Engineer: The target is a peptidoglycan binding domain-containing protein from Alphaproteobacteria.

Target sequence: MQVNAGGNAIKILQRLMQNFGQNLTVDGALGPKTCKIAHELWAQAPDHTVDAYGIARRNYYYQLADRRATSRKYARRRDGGKGGWIRRAEEFISPRFQLTDMEHQQRTASWA

Starting minibinder: MISEELYKKIKEAGERGISEGYKIAKEHAHEMSEEDIDEFLKILSKSDDPNDILVILILLRLKEKIRRENQ

This is the structural model for those sequences.
Amino acid sequence: MQVNAGGNAIKILQRLMQNFGQNLTVDGALGPKTCKIAHELWAQAPDHTVDAYGIARRNYYYQLADRRATSRKYARRRDGGKGGWIRRAEEFISPRFQLTDMEHQQRTASWA
Amino acid sequence: MISEELYKKIKEAGERGISEGYKIAKEHAHEMSEEDIDEFLKILSKSDDPNDILVILILLRLKEKIRRENQ
């Protein structure tokens, strides 16, 4: 039986985003234990949490746009560049983890 | 390079709790250089698997521990 490995990670990400004031719905299967761990990690290791949070936020926006074609304009500009969702998420990520323009283009290549 | 077997152990433990995954990563720290960790973090940062964020958190915490020990 495959345990749903994605649910707890999504809940951690969504709770982290809410804790930083992001307006998003917690629509994954976040457990109270996972949410508590995310909050405690932020309090104890903010530098690690800031990078992980920004990466998680950015990747979540790409995945949301994968599922919702009407959201793609917020993740990819008409010229193919990074949309506002991606730019804002990456403001909180160390430069070494930010996507290059090529990586962004590859990530969004399947969006007709 | 971090082996796929070690990655899976850390990830499976991390799904139960970040502290559990960190314990596994710490037990295997001598098998990983800071450069190995940095290289793998770049790969994970692009992953479509939401559970890889747990591994990122764990490895960032391990990297800081290694840095402190090397000072």
């Amino acid at each position: 039986m495959q345990v749903n490995a994605g649910g707890n990670a999504i809940k951690i990400l969504q709770r982290l985003m809410q804790n930083f004031g992001q307006n998003l719905t917690v629509d994954g299967a976040l457990g109270p234990k996972t949410c508590k761990i995310a909050h405690e990690l932020w309090a104890q290791a903010p530098d690690h949490t800031v990078d992980a949070y920004g990466i998680a936020r950015r990747n979540y926006y790409y995945q949301l746009a994968d599922r919702r074609a009407t959201s793609r304009k917020y993740a990819r500009r008409r010229d193919g560049g990074k949309g506002g969702w991606i730019r804002r998420a990456e403001e909180f990520i160390s430069p070494r983890f930010q996507l290059t323009d090529m990586e962004h283009q590859q990530r969004t290549a399947s969006w007709a | 390079m971090i082996s796929e077997e070690l990655y899976k152990k850390i990830k499976e433990a991390g799904e139960r709790g970040i502290s559990e995954g960190y314990k596994i990563a710490k037990e295997h720290a001598h098998e990983m250089s800071e450069e190995d960790i940095d290289e793998f973090l770049k790969i994970l940062s692009k992953s479509d698997d939401p559970n890889d964020i747990l591994v990122i958190l764990i490895l960032l915490r391990l990297k800081e521990k290694i840095r402190r020990e090397n000072q």

Analyst: All structures and outcomes here are predictions, with no binding measurements behind them.

Engineer: What does E15Y/N51V do to the binder?

Analyst: It is expected to reduce affinity. Neither Glu15 in helix 1 nor Asn51 in helix 4 has a steady target contact. Tyr15 reaches the target's Asn19 and Gly21, and Val51 also meets Asn19, but the binder's Ile56 loses the target's Ile55. Touching a polar patch may be poor compensation for that hydrophobic contact.

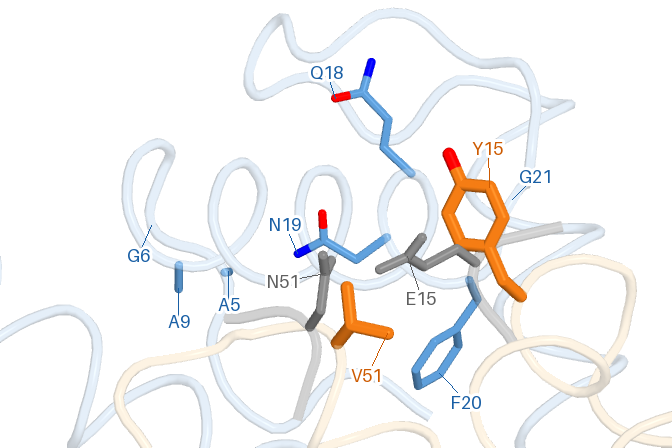
E15Y/N51V near the target's Asn19 and Gly21, with old side chains gray, new ones orange and target residues blue. Throughout, dashed lines are the polar contacts of just the one model drawn; the text follows the consensus of the predictions, so the two can differ.

Engineer: How about E15D/L41Q?

Analyst: Predicted affinity is far lower, and the complex has no reliable placement. The binder's Leu41, in helix 3, normally rests against the target's Phe97. A polar glutamine probably suits that ring poorly, though Asp15 may contribute too.

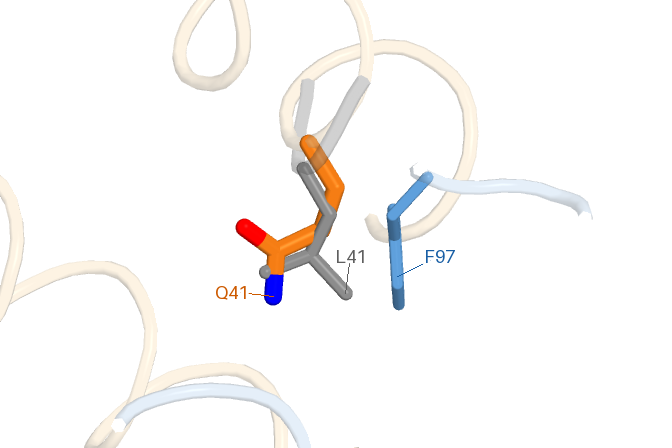
L41Q beside the target's Phe97, overlaid on the earlier design's pose.

Engineer: And K46R/L60R?

Analyst: This variant is predicted to bind far worse, with its position uncertain. The binder's Lys46, in helix 3, lies against the target's Leu99 and forms a salt bridge with Glu103. Its Leu60, in helix 4, contacts the target's His48 and Phe97. Arginine keeps the charge at 46 but adds one at a hydrophobic contact at 60, the likelier problem.

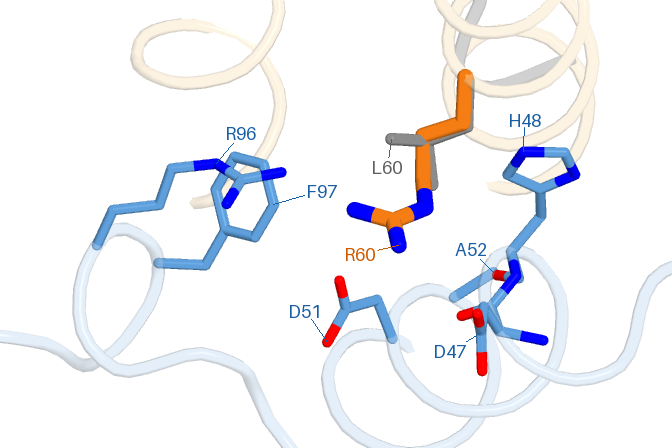
L60R near the target's His48, Arg96 and Phe97, overlaid on the earlier design's pose.

Engineer: What happens with E15D/D48Y?

Analyst: It is expected to be a much weaker binder, and no dependable pose emerges. Asp48, in the binder's loop between helices 3 and 4, has a backbone hydrogen bond with the target's Gln63 and a salt bridge with Arg107. Tyrosine cannot supply that negative charge, which may explain the loss, although Asp15 is again present.

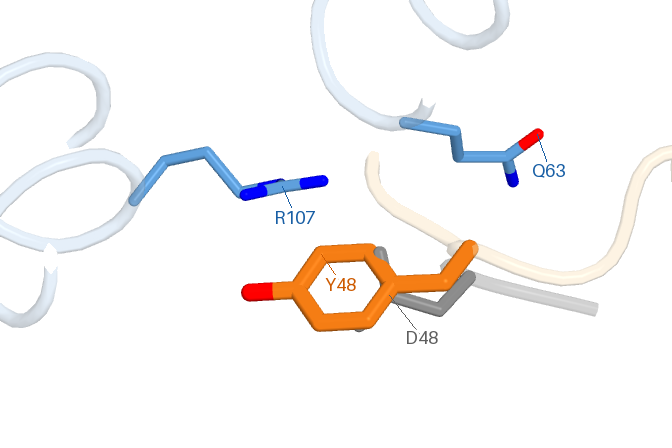
D48Y with the target's Gln63 and Arg107.

Engineer: What about L60I/E64K, both in helix 4?

Analyst: The pair is expected to reduce affinity sharply, leaving the binding geometry unresolved. Isoleucine branches nearer the backbone than leucine and may fit the target's His48 and Phe97 less well. The binder's Glu64 only grazes His48, but lysine reverses its charge. Either mutation could be responsible.

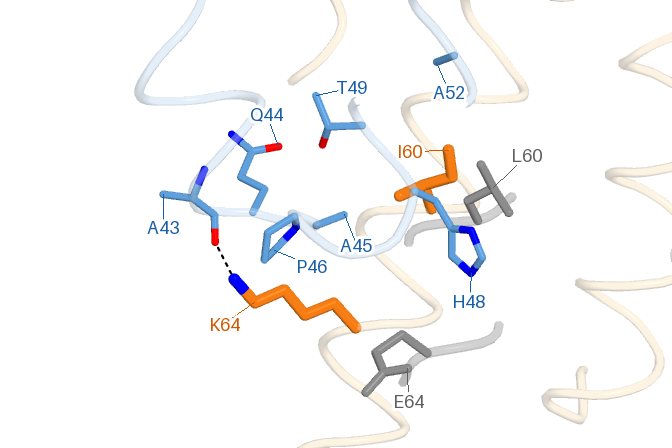
L60I/E64K near the target's Gln44, His48 and Ala52.

Engineer: How does L41F/N51K fare?

Analyst: It is predicted to bind much worse, with no trustworthy pose. Phenylalanine keeps binder position 41 hydrophobic but may be too bulky beside the target's Phe97. Lys51 also adds a charge where there was no steady contact, so size is only one possible cause.

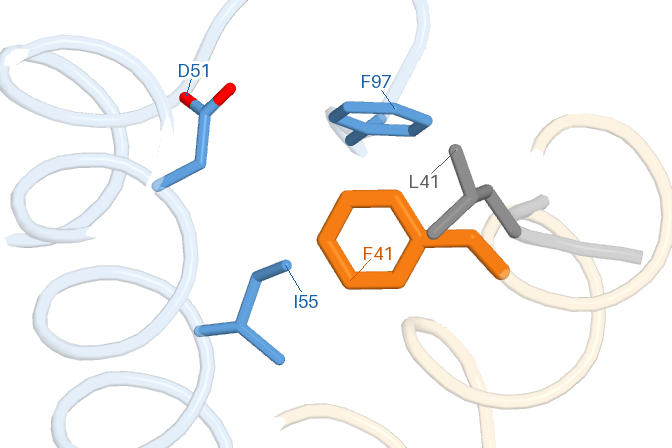
L41F with the target's Asp51, Ile55 and Phe97.

Engineer: And K46Y alone?

Analyst: Predicted affinity is much lower, and the binder cannot be placed with confidence. Tyrosine gives up the salt bridge to the target's Glu103 and puts a rigid ring where a flexible chain lay along Leu99. Either change could matter.

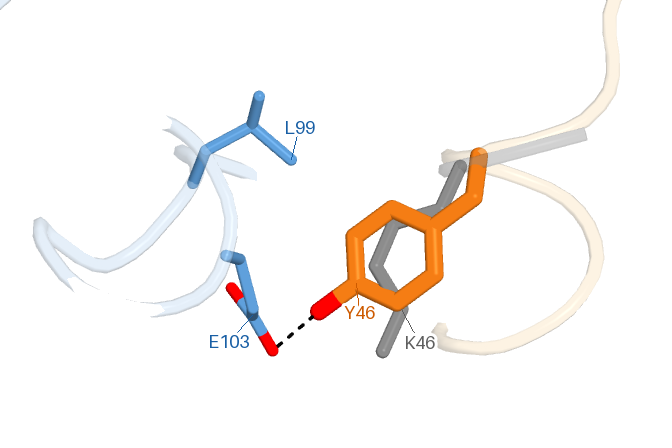
K46Y beside the target's Leu99 and Glu103.

Engineer: What does L57W do in helix 4?

Analyst: It is expected to enhance affinity, making this the best design so far. The binder's Leu57 contacts the target's Ala52, whereas Trp57 spreads across Phe20, Gln44, Ala45 and His48 and hydrogen-bonds to Thr49. The binder's Ile53 also gains the target's Leu16, and its Leu54 gains Phe20. The large ring seems to fill space that leucine leaves open.

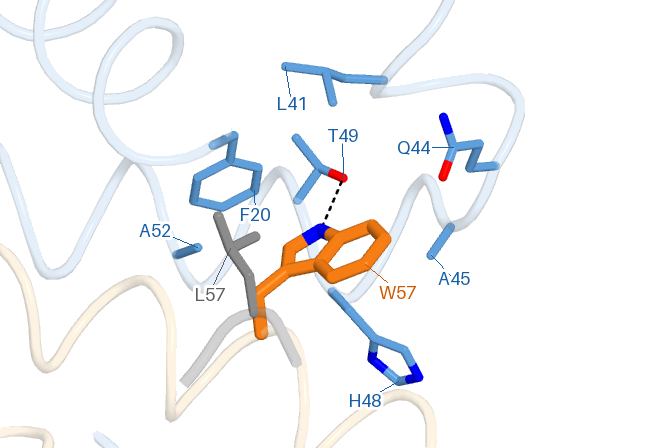
L57W among the target's Phe20, Gln44, Ala45, His48 and Thr49.

Engineer: With Trp57 in place, what does K46Y do?

Analyst: This too is expected to be a far weaker binder than the best design so far. The binder's Lys46 still meets the target's Leu99 and Glu103 in that design, while the tyrosine variant has no reliable pose. The added contacts around Trp57 apparently cannot compensate.

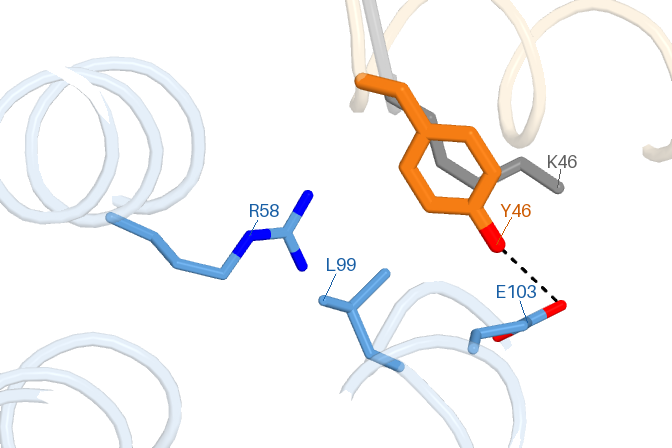
K46Y with the target's Arg58, Leu99 and Glu103.

Engineer: How about I56L/W57F?

Analyst: It is predicted to bind far better and becomes the best design so far. The binder's Leu56 keeps the contact with the target's Ile55. Phe57 lies against the target's Phe20, Ala45, His48 and Thr49, giving up the Thr49 hydrogen bond, while the binder's Arg61 gains one to the target's Gln44. The smaller ring may seat more comfortably, and leucine generally favors helices more than isoleucine does, but their effects cannot be separated.

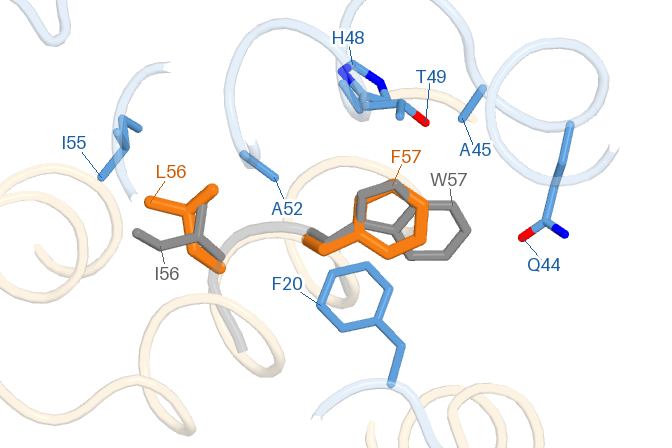
I56L/W57F with the target's Phe20, Ala45, His48, Thr49 and Ile55.

Engineer: What about K46Q/R61N?

Analyst: Predicted affinity is higher, so both mutations are carried into the new best design so far. The binder's Gln46 stays against the target's Leu99 and replaces the Glu103 salt bridge with a hydrogen bond. Asn61, in helix 4, loses the target's Gln44 and only brushes Ala45 and His48. These contacts do not explain the gain. They do suggest that position 46 needs no positive charge, so tyrosine's trouble is more likely its shape.

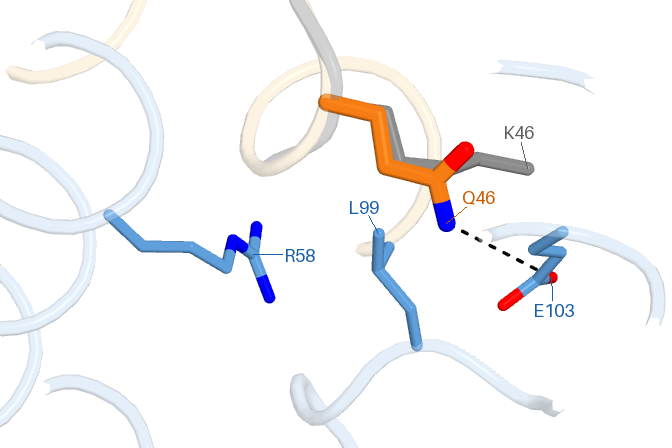
K46Q beside the target's Arg58, Leu99 and Glu103.

Engineer: What is the effect of L54E in helix 4?

Analyst: It is expected to reduce affinity greatly, and the pose becomes uncertain. The binder's Leu54 rests on the target's Phe20. A carboxylate there would probably have to shed water without finding a compensating charge.

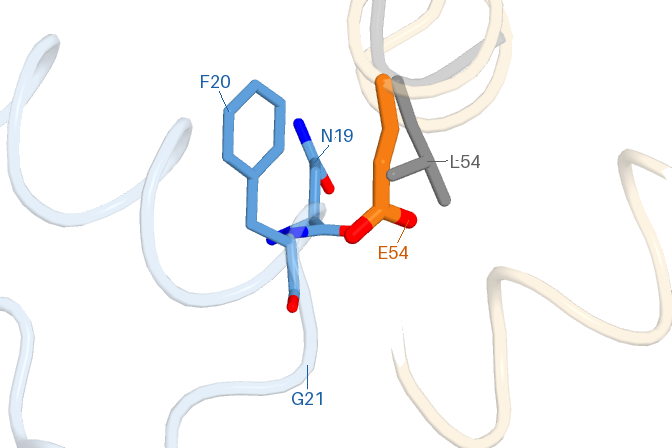
L54E near the target's Asn19, Phe20 and Gly21, overlaid on the earlier design's pose.

Engineer: And L54I?

Analyst: That is also predicted to bind far worse. The binder shifts, its Ile54 meets the target's Asn19 instead of Phe20, and its Lys42 loses a hydrogen bond to the backbone of the target's Gln98. Isoleucine is about as hydrophobic as leucine, so shape seems to matter here as well.

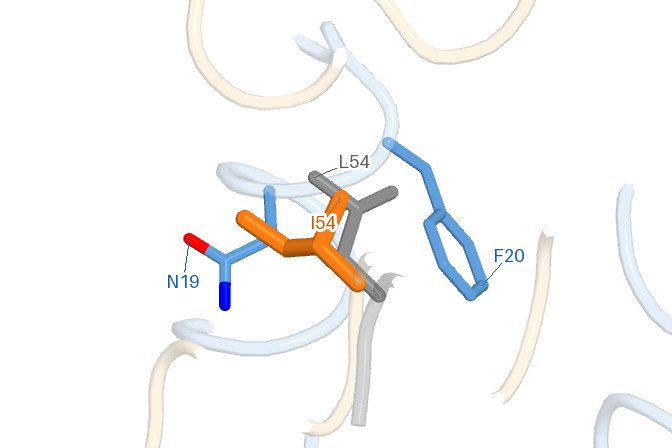
L54I with the target's Asn19 and Phe20.

Engineer: How does D48V/I53A compare?

Analyst: Its predicted affinity is far lower, with no credible placement. Valine removes the charge that pairs with the target's Arg107. In helix 4, alanine cuts back the binder's Ile53, which contacts the target's Leu16, Ala52, Ile55 and Ala56. Both losses are plausible causes.

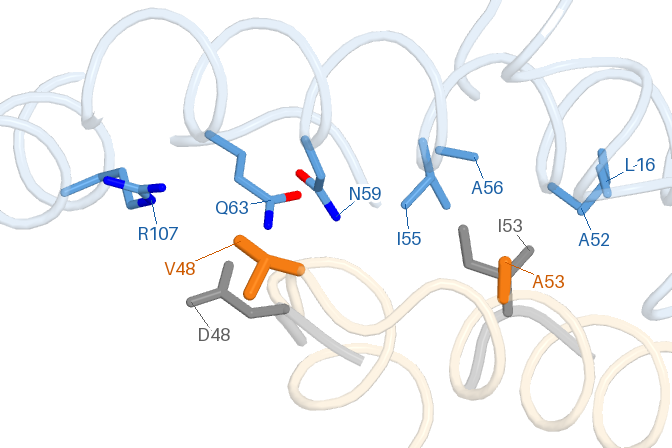
D48V/I53A with the target's Leu16, Ala52, Ile55, Ala56, Gln63 and Arg107.

Engineer: What about S45A/I53A?

Analyst: A much weaker binder is expected. In helix 3, the binder's Ala45 preserves what Ser45 does: contact with the target's Ile55 and Phe97, and backbone hydrogen bonding with Arg58 and Asn59. Ala53, however, hardly reaches the target's Leu16, Ala52 and Ala56. The binder's Ile18 picks up the target's Leu41, but its Lys42 loses hydrogen bonds to the backbone of the target's Arg96 and Gln98, and its Phe57 loses the target's Ala45. This points toward the shortened side chain at 53, though neither mutation appears alone.

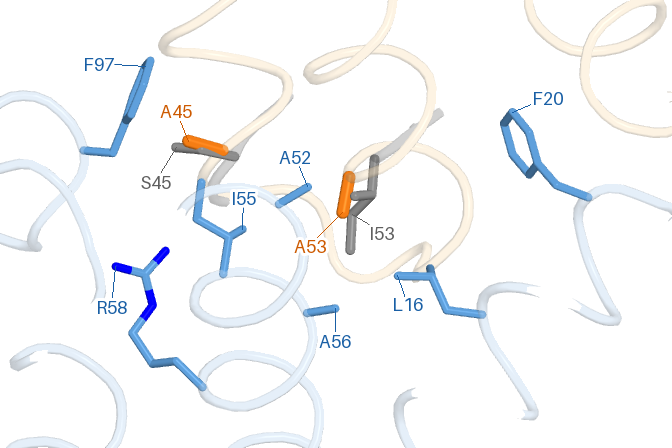
S45A/I53A among the target's Leu16, Ala52, Ile55, Ala56, Arg58 and Phe97.

Engineer: And S45E/F57V?

Analyst: It is predicted to bind much worse, and its orientation is unresolved. Glutamate brings bulk and charge to the spot where the small Ser45 meets the target's Ile55 and Phe97. Valine probably cannot span the target's Phe20, Leu41, Ala45, His48 and Thr49 as the binder's Phe57 does. The blame could lie with either.

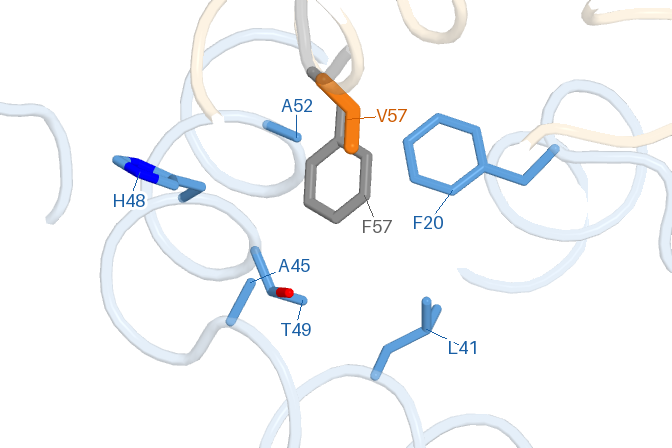
F57V among the target's Phe20, Leu41, Ala45, His48 and Thr49, overlaid on the earlier design's pose.

Engineer: Which design is best overall?

Analyst: The one carrying K46Q/I56L/L57F/R61N relative to the start. Its predicted affinity is far higher, and its interface is modelled with confidence.

Final sequence: MISEELYKKIKEAGERGISEGYKIAKEHAHEMSEEDIDEFLKILSQSDDPNDILVLFILLNLKEKIRRENQ

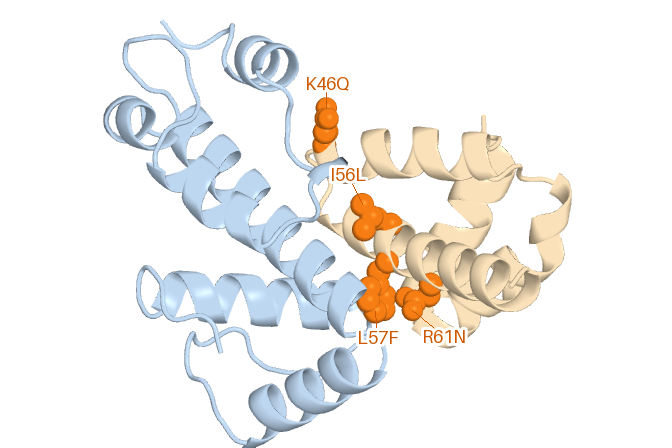
The whole final complex, with the target pale blue, the binder pale orange and side chains that differ from the start as orange spheres.

Engineer: What does this target want from a binder?

Analyst: The predictions favor a closely fitted hydrophobic face on helices 3 and 4. Binder position 57 suits an aromatic ring between the target's Phe20 and His48, with phenylalanine in the best design. Around it, they favor Leu54 against the target's Phe20, Ile53 against Leu16 and Ala52, Leu56 against Ile55, and Leu41 and Leu60 against Phe97. A small residue at binder position 45 appears to suit the close approach to the target's Arg58 and Asn59.

At the edges, they favor polar partners: the binder's Asp48 for the target's Arg107, a flexible hydrogen-bonding residue such as Gln46 for Glu103, and Lys42 for the backbone of Arg96 and Gln98.

They argue most directly against tyrosine at binder position 46 and glutamate or isoleucine at 54. With less certainty, since these mutations come in pairs, they also disfavor shrinking 53 or 57, removing the charge at 48, and replacing the leucines at 41 and 60, even with other hydrophobic residues.